Side-chain replacements in a minibinder against a Clostridium tetraphosphatase

The target is the symmetrical bis(5'-nucleosyl)-tetraphosphatase from Clostridium, possibly just one domain of it. The site spans several helices and their connecting loops, and combines basic side chains, exposed backbone and a nonpolar patch.

Target sequence: MLSIEEMNLYLKSNLLEKRYMHTLGVADTAKRLAKLNGVSEKKAEIAGLAHDVAKNLSIDKMREMMKENNVIISEIEEKNMNLWHSIVAPIEAKDKLGIDDDEILDAIRWHTTGKEDMSTLTKIIYIADMIEPGRNFDGVDEIRRTTFNNLDKGVYFGLTSSIKILLARNLLIDENTIKARNYFLFNPEFKL

Starting binder, 63 residues: NENAKEYAQVQSIADQFDAMFDAIAILKGEYKNDGDSTEEEKEEMKEIAEYVYNDIKEWLASQ

A model of the two together, with the target as the first chain:
Amino acid sequence: MLSIEEMNLYLKSNLLEKRYMHTLGVADTAKRLAKLNGVSEKKAEIAGLAHDVAKNLSIDKMREMMKENNVIISEIEEKNMNLWHSIVAPIEAKDKLGIDDDEILDAIRWHTTGKEDMSTLTKIIYIADMIEPGRNFDGVDEIRRTTFNNLDKGVYFGLTSSIKILLARNLLIDENTIKARNYFLFNPEFKL
Amino acid sequence: NENAKEYAQVQSIADQFDAMFDAIAILKGEYKNDGDSTEEEKEEMKEIAEYVYNDIKEWLASQ
């Protein structure tokens, strides 16, 4: 596995400057959430740095990677190419960054849609991508405050806000985002 | 370009921001890639970027 310094050198040279700066914001936000939620700050930093590792790849390259690795995607994923960088990100992270930690790879894989029964690290990366300091959409400050007070509530509101945008734009909704949100509501200890 | 709708599909608020800013970067010629893209593929990516940028911009203006 590359050191964090080596990962930064690779990412800086392979991502657009604005994408790299976003990645730094995600890594820092993830570390702070990890400390508050009792998970490894180092794992959170690595997952945050690596989450967009495949973002520079062409569609043809990602299609090739999926074929070579026997990755099967859903009909919705076929029609939502913005998900492909997260689908192939575990492959790219292993190959280019030497990451073999399944917890980190799971967080990278599911950072765009969420999934049913996310690990704490996966929840952290999902929401850090949405609330890192460079984000300035309406309502982001409320999500930030909620997340730092209660990670599960923050993730739930992030999932809910994203579904609301998809409905408003009449766009496809990935089933994993719905399953992720429903998972919180199935938990009798989860309180709004 | 028929694939443009598939590129304009986003999954979250964060994804919508990313799609818009990535599209702007491609239109400015700042997009980095694996180095394997042909000139035809680069032109296709610019067409898609223009569609995605305008789609999101128009939706935001309607809010």

All structures and outcomes here are computed, and every statement about binding rests on a prediction, with nothing measured.

In the starting model, the binder's first helix lies against target K79 through N82. Its second helix sets I13, A14 and F17 on the nonpolar patch of target M130, F137 and I165, and turns D18 and D22 toward a basic cluster of target R19, K55 and R135. Its third helix reaches target R169. Each trial alters the working design, the best binder so far, and is compared with it. Replacements carry forward only when the prediction improves.

Trial 1 combines D18->F in the second helix with E41->G in the third, and computed binding goes down sharply. Binder D18 starts with salt bridges to target R19 and R135, while binder E41 sits near the like charge of target D60. The variant cannot be placed reliably, so its contacts are unknown. Phenylalanine cannot form salt bridges and glycine tends to destabilize helices, so either replacement could be responsible.

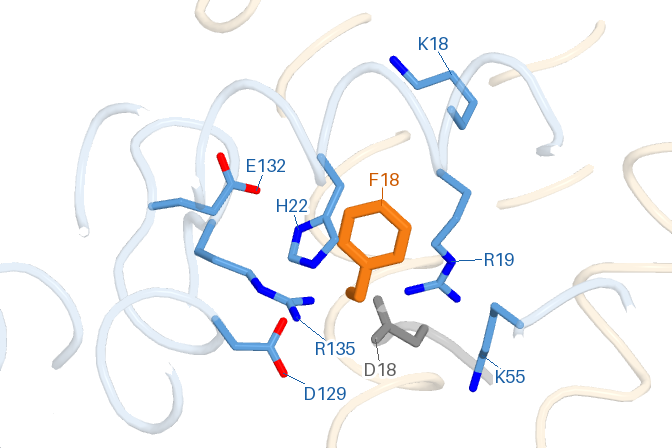
Binder D18->F near target R19, K55 and R135, with the old side chain in gray, the new one in orange and target residues in blue. In every panel, a dashed line is a polar contact in that particular model; the text counts only contacts that most of the models share.

Trial 2, Q11->W with D22->Q, is predicted to impair binding. Binder Q11, in the loop after the first helix, rests against target L83 and T113 and hydrogen bonds to the backbone of target D174. Binder D22 pairs with target R19 and K55. The variant's position on the target is uncertain, leaving added bulk and lost charge as untested explanations.

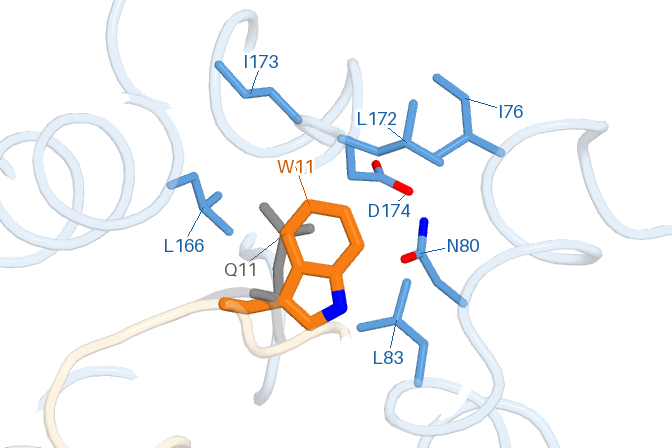
Binder Q11->W among target N80, L83, L166 and D174.

In trial 3, E6->W and K32->V are predicted to be tolerated, with no real gain. In the first helix, tryptophan still touches target K79 but gives up the glutamate's salt bridge to it and the contact with target M81. In the loop after the second helix, valine stays against target L16 but loses the lysine's hydrogen bond to the target S13 backbone. These lost interactions seem dispensable, unless the two replacements offset each other.

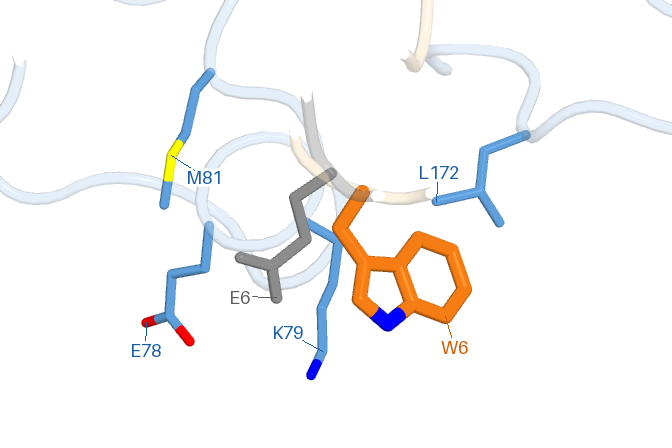
Binder E6->W beside target K79 and M81.

Trial 4 makes I13->V in the second helix, and computed binding holds level. The smaller branched side chain keeps target F137 and I165 and trades S161 for M130, while its backbone still bonds to target S162. The patch appears to accept either aliphatic residue. The working design keeps I13.

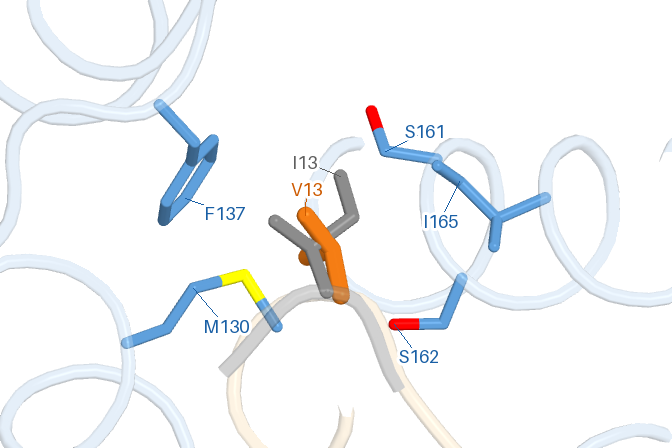
Binder I13->V with target M130, F137, S162 and I165.

With F21->E in trial 5, the modelled interface improves. The phenylalanine, on the second helix, lies against target K18, whereas the glutamate has no persistent partner. Elsewhere, binder D18 gains a salt bridge to target K55, binder I13 gains contact with target S162, and binder E6 loses its bridge to target K79. The new residue's own contacts do not explain the result, though an acid may suit these basic surroundings. E21 enters the working design.

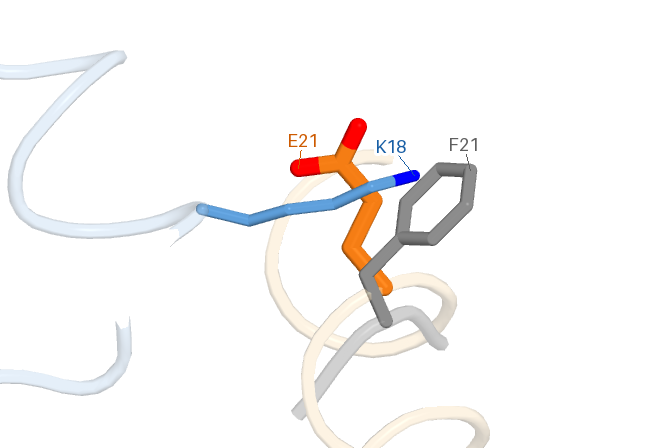
Binder F21->E next to target K18.

Trial 6, E6->S, is predicted to be advantageous. The glutamate now merely leans on target K79 and M81. Serine keeps the M81 contact and hydrogen bonds to the backbone of target K79, N80 and M81. A short hydroxyl side chain probably fits this stretch of main chain in a way that neither glutamate nor tryptophan does. Binder E21 also gains a salt bridge to target R19, and binder Q9 a contact with target L171. S6 is carried forward.

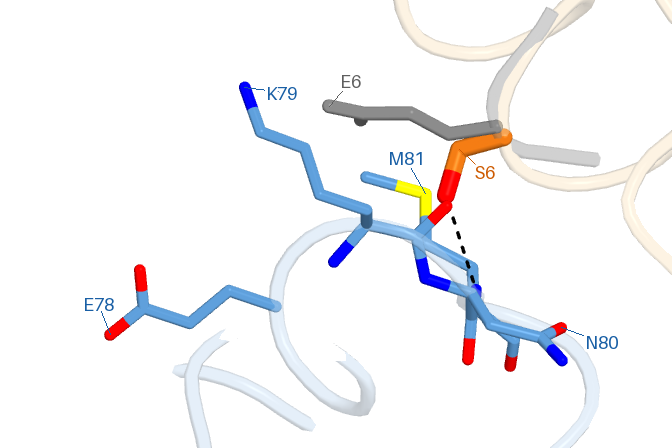
Binder E6->S along target K79, N80 and M81.

Trial 7 introduces Q9->V in the first helix and scores below the working design. Glutamine spans target N80, L171 and L172 and hydrogen bonds to the L172 backbone. Valine retains only N80, presumably because it lacks both the reach and the amide.

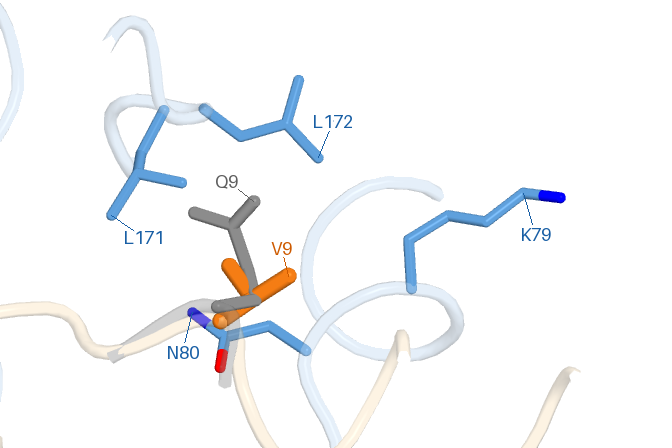
Binder Q9->V near target N80, L171 and L172.

Trial 8, W59->F in the third helix, leaves computed binding about the same. Both rings lie on target I165 and R169. Phenylalanine adds target A168, and the backbone of binder A8 gains a hydrogen bond to target R169, without a net benefit. Either aromatic seems adequate, and W59 stays.

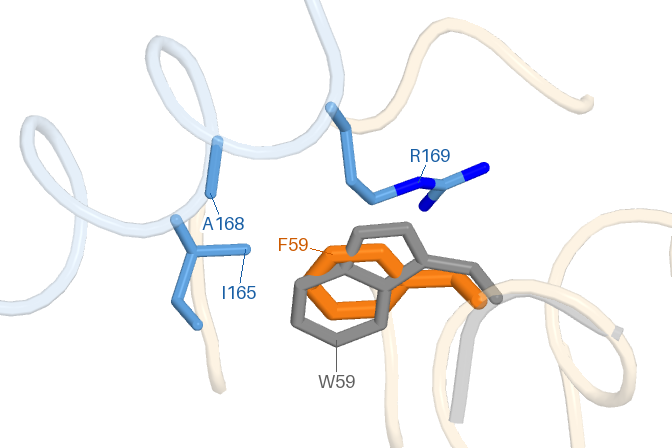
Binder W59->F with target I165, A168 and R169.

Shortening the acid with E21->D in trial 9 is predicted to be tolerated. The salt bridge moves from target R19 to K18. Binder F17 loses contact with target R135 and N136, as does binder K32 with target N14. With two basic partners nearby, charge may matter more than length here. The working design retains E21.

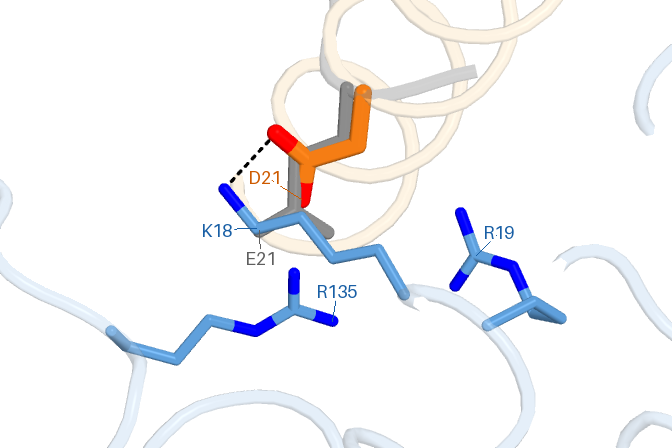
Binder E21->D near target K18, R19 and R135.

Trial 10 makes F17->Q in the second helix, and computed binding goes up. The ring lies across target R135, N136 and F137. Glutamine stays against R135 and hydrogen bonds to the backbone of target G134 and N136. Binder A14 gains a backbone hydrogen bond and packing with target R135, and binder S12 meets target S162, while binder Q9 lets go of target L171 and binder Q11 of target D174. As at position 6, satisfying exposed backbone seems worth more than covering it. Q17 joins the working design.

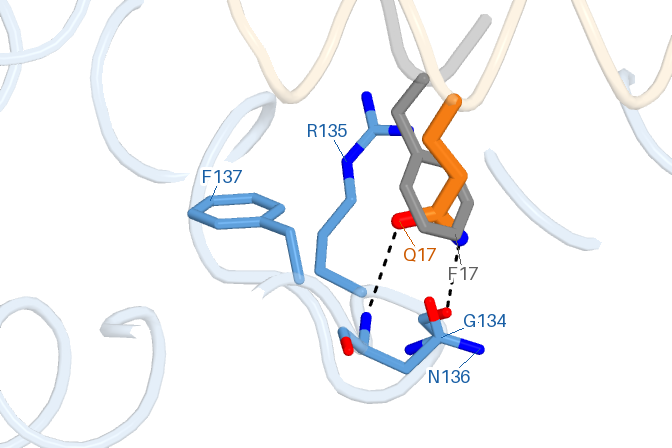
Binder F17->Q beside target G134, R135, N136 and F137.

In trial 11, D18->W is predicted to be severely damaging. Tryptophan touches target K18, R19, H22 and R135 and even hydrogen bonds to H22, but the aspartate's salt bridges to R19 and R135 are gone. Binder E21 also loses its bridge to target R19. The broader contact apparently cannot replace charge pairing, even though the aspartate sits near the acidic target D52 and D129. This agrees with trial 1, which also puts a ring here.

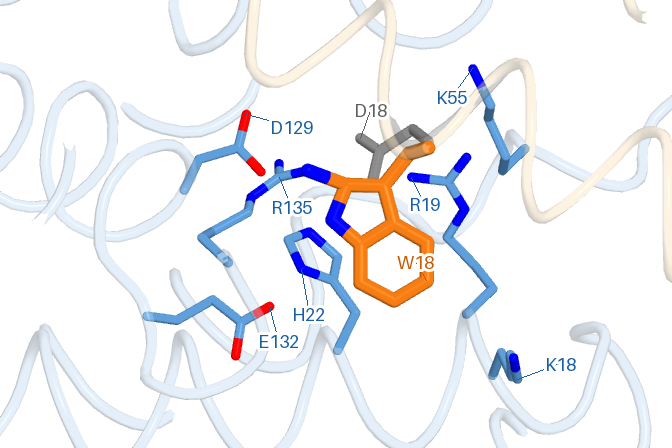
Binder D18->W among target K18, R19, H22 and R135.

Trial 12 pairs Q11->L with D55->E, and the modelled interface deteriorates. Binder Q11 by now hydrogen bonds to target T177 and touches L83 and T113. Leucine lies against target N82, L83 and T112 with no such bond. On the third helix, binder D55 forms a salt bridge with target R169, which the longer glutamate only grazes. Either lost polar interaction could account for the decline.

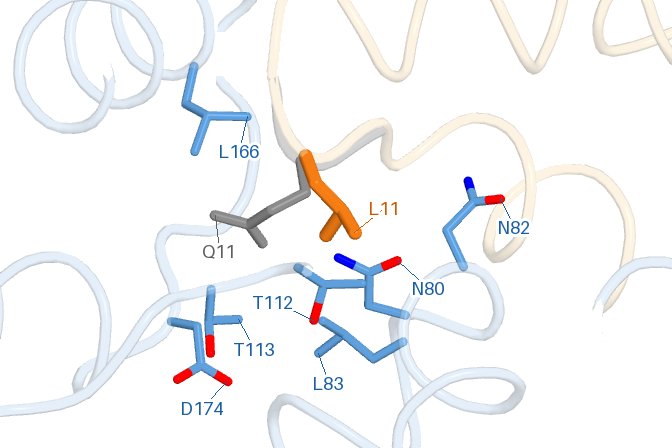
Binder Q11->L with target N82, L83, T112 and T113.

Trial 13, A8->H in the first helix, is predicted to impair binding. Both residues make only marginal contact with target R169 and L171, and binder Q9 regains contact with target L171. The contacts offer no explanation for the loss.

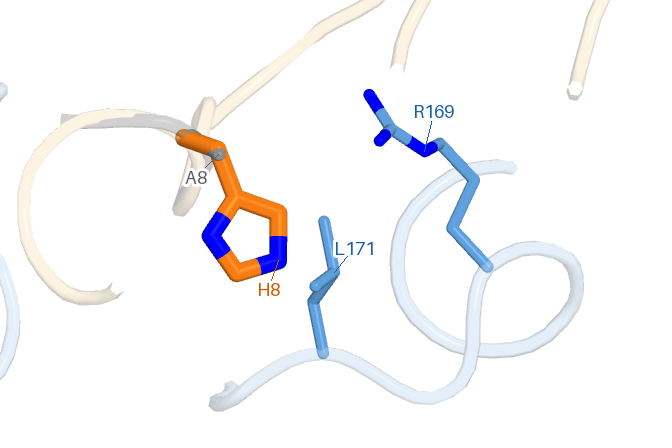
Binder A8->H near target R169 and L171.

Trial 14 combines D15->S with K32->R and scores above the working design. In the second helix, serine gives up the aspartate's salt bridge to target K55 and only brushes target N82, while binder D22 picks up a bridge to K55. At position 32, lysine simply rests on target N14 and L15. Arginine extends that contact to target N56 and L57, hydrogen bonds to the backbone of target N14, V53 and K55, and pairs with target E92. The multiple donors of its guanidinium group make a plausible explanation, but neither replacement is tested alone. Both are carried forward.

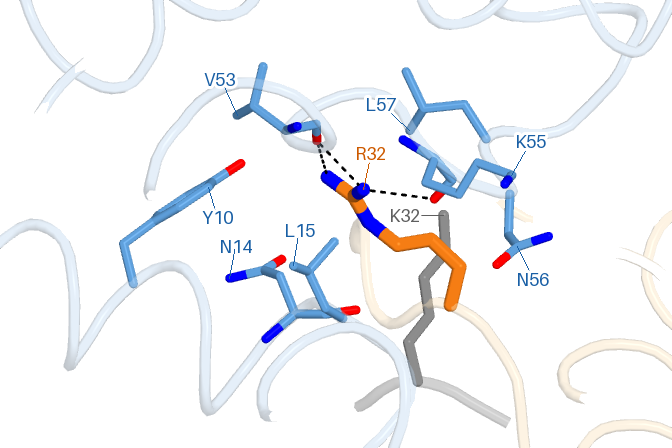
Binder K32->R among target N14, L15, V53, K55, N56 and L57.

Computed binding goes down steeply with S12->W and D22->E in trial 15. Binder S12, in the loop before the second helix, sits against target S162. Binder D22 touches target L16, bridges to R19 and K55, and hydrogen bonds to N56. No dependable model of the variant complex emerges. Tryptophan may crowd the loop, or the longer acid may misalign that polar network.

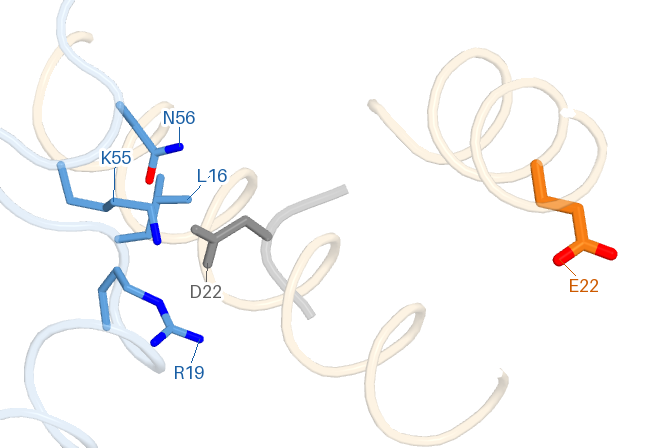
Binder D22->E near target L16, R19, K55 and N56, with the variant laid onto the earlier design's pose.

Trial 16, I56->V in the third helix, is predicted to be neutral. Either side chain scarcely reaches target R169, which fits a peripheral role, although binder D22 loses its packing against target R19. I56 is retained.

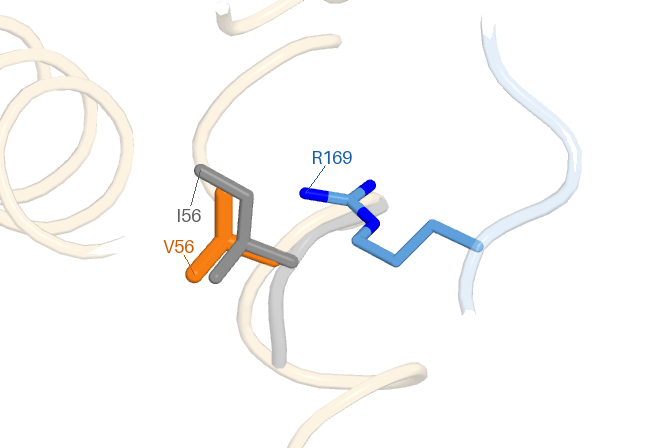
Binder I56->V near target R169.

In trial 17, E21->W scores below the working design. Tryptophan keeps contact with target K18 and adds H22 and R135, but forfeits the salt bridge to target R19. Among the neighbouring shifts, binder Q17 exchanges its bonds to the target G134 and N136 backbone for one to R135. Across the four residues seen at position 21, the predictions suggest a preference for acids over rings.

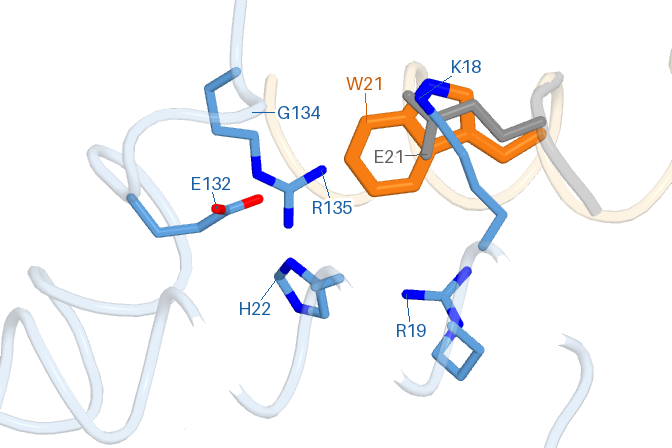
Binder E21->W among target K18, R19, H22 and R135.

Trial 18 makes S12->Y and E41->Y, and the modelled interface deteriorates greatly. Binder Y12 keeps contact with target S162 and adds a hydrogen bond to target D129. Binder Y41 stays against target S58 and removes the like charge near target D60, but loses the glutamate's hydrogen bond to S58. Binder D22 also loses its bridge to target K55. These changes hardly explain so large a drop. Both trials with a ring at position 12 fare very poorly, but so do both that replace E41, and neither position is tested alone.

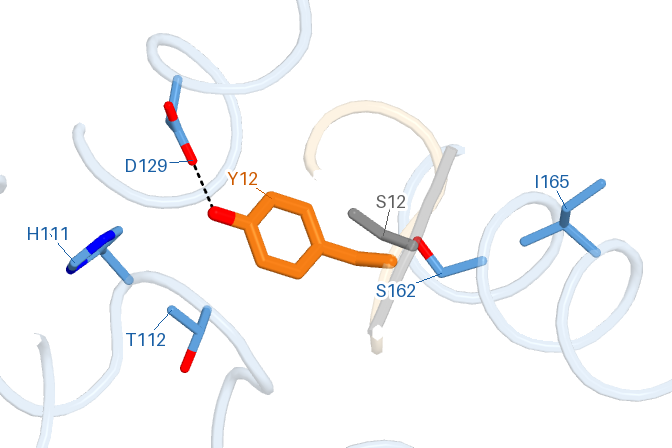
Binder S12->Y near target D129, S162 and I165.

The best design overall carries E6->S, D15->S, F17->Q, F21->E and K32->R. It scores far above the start, and its interface is predicted with confidence.

Final sequence: NENAKSYAQVQSIASQQDAMEDAIAILKGEYRNDGDSTEEEKEEMKEIAEYVYNDIKEWLASQ

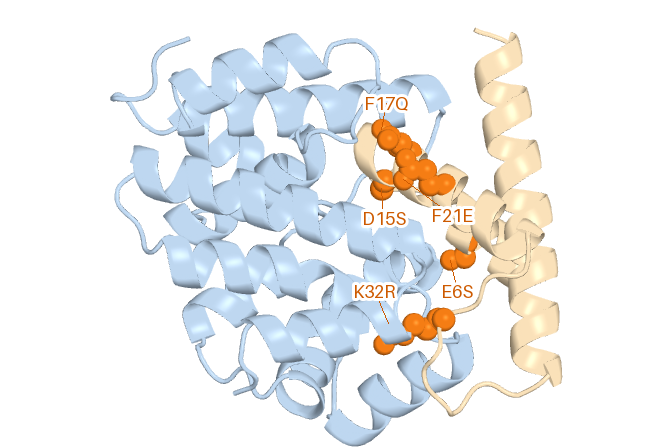
The whole final complex, with the target in pale blue, the binder in pale orange and side chains that differ from the start as orange spheres.

The predictions favor a binder whose second helix presents an acidic face to target K18, R19, K55 and R135. That means aspartate at binder position 18, either acid at 21, and probably aspartate at 22, although that position is changed only in pairs. They also favor side chains that hydrogen bond to exposed target backbone: serine at 6, glutamine at 9 and 17, and arginine at 32, whose benefit is seen only together with serine at 15. Nonpolar contacts allow some latitude, with isoleucine or valine at 13 and tryptophan or phenylalanine at 59.

The clearest things to avoid are aromatic rings in place of the acids at binder positions 18 and 21, even when they touch more of the target, along with valine at 9 and histidine at 8. On the weaker evidence of paired replacements, the predictions also favor keeping position 12 small and preserving the polar contacts of binder Q11, E41 and D55.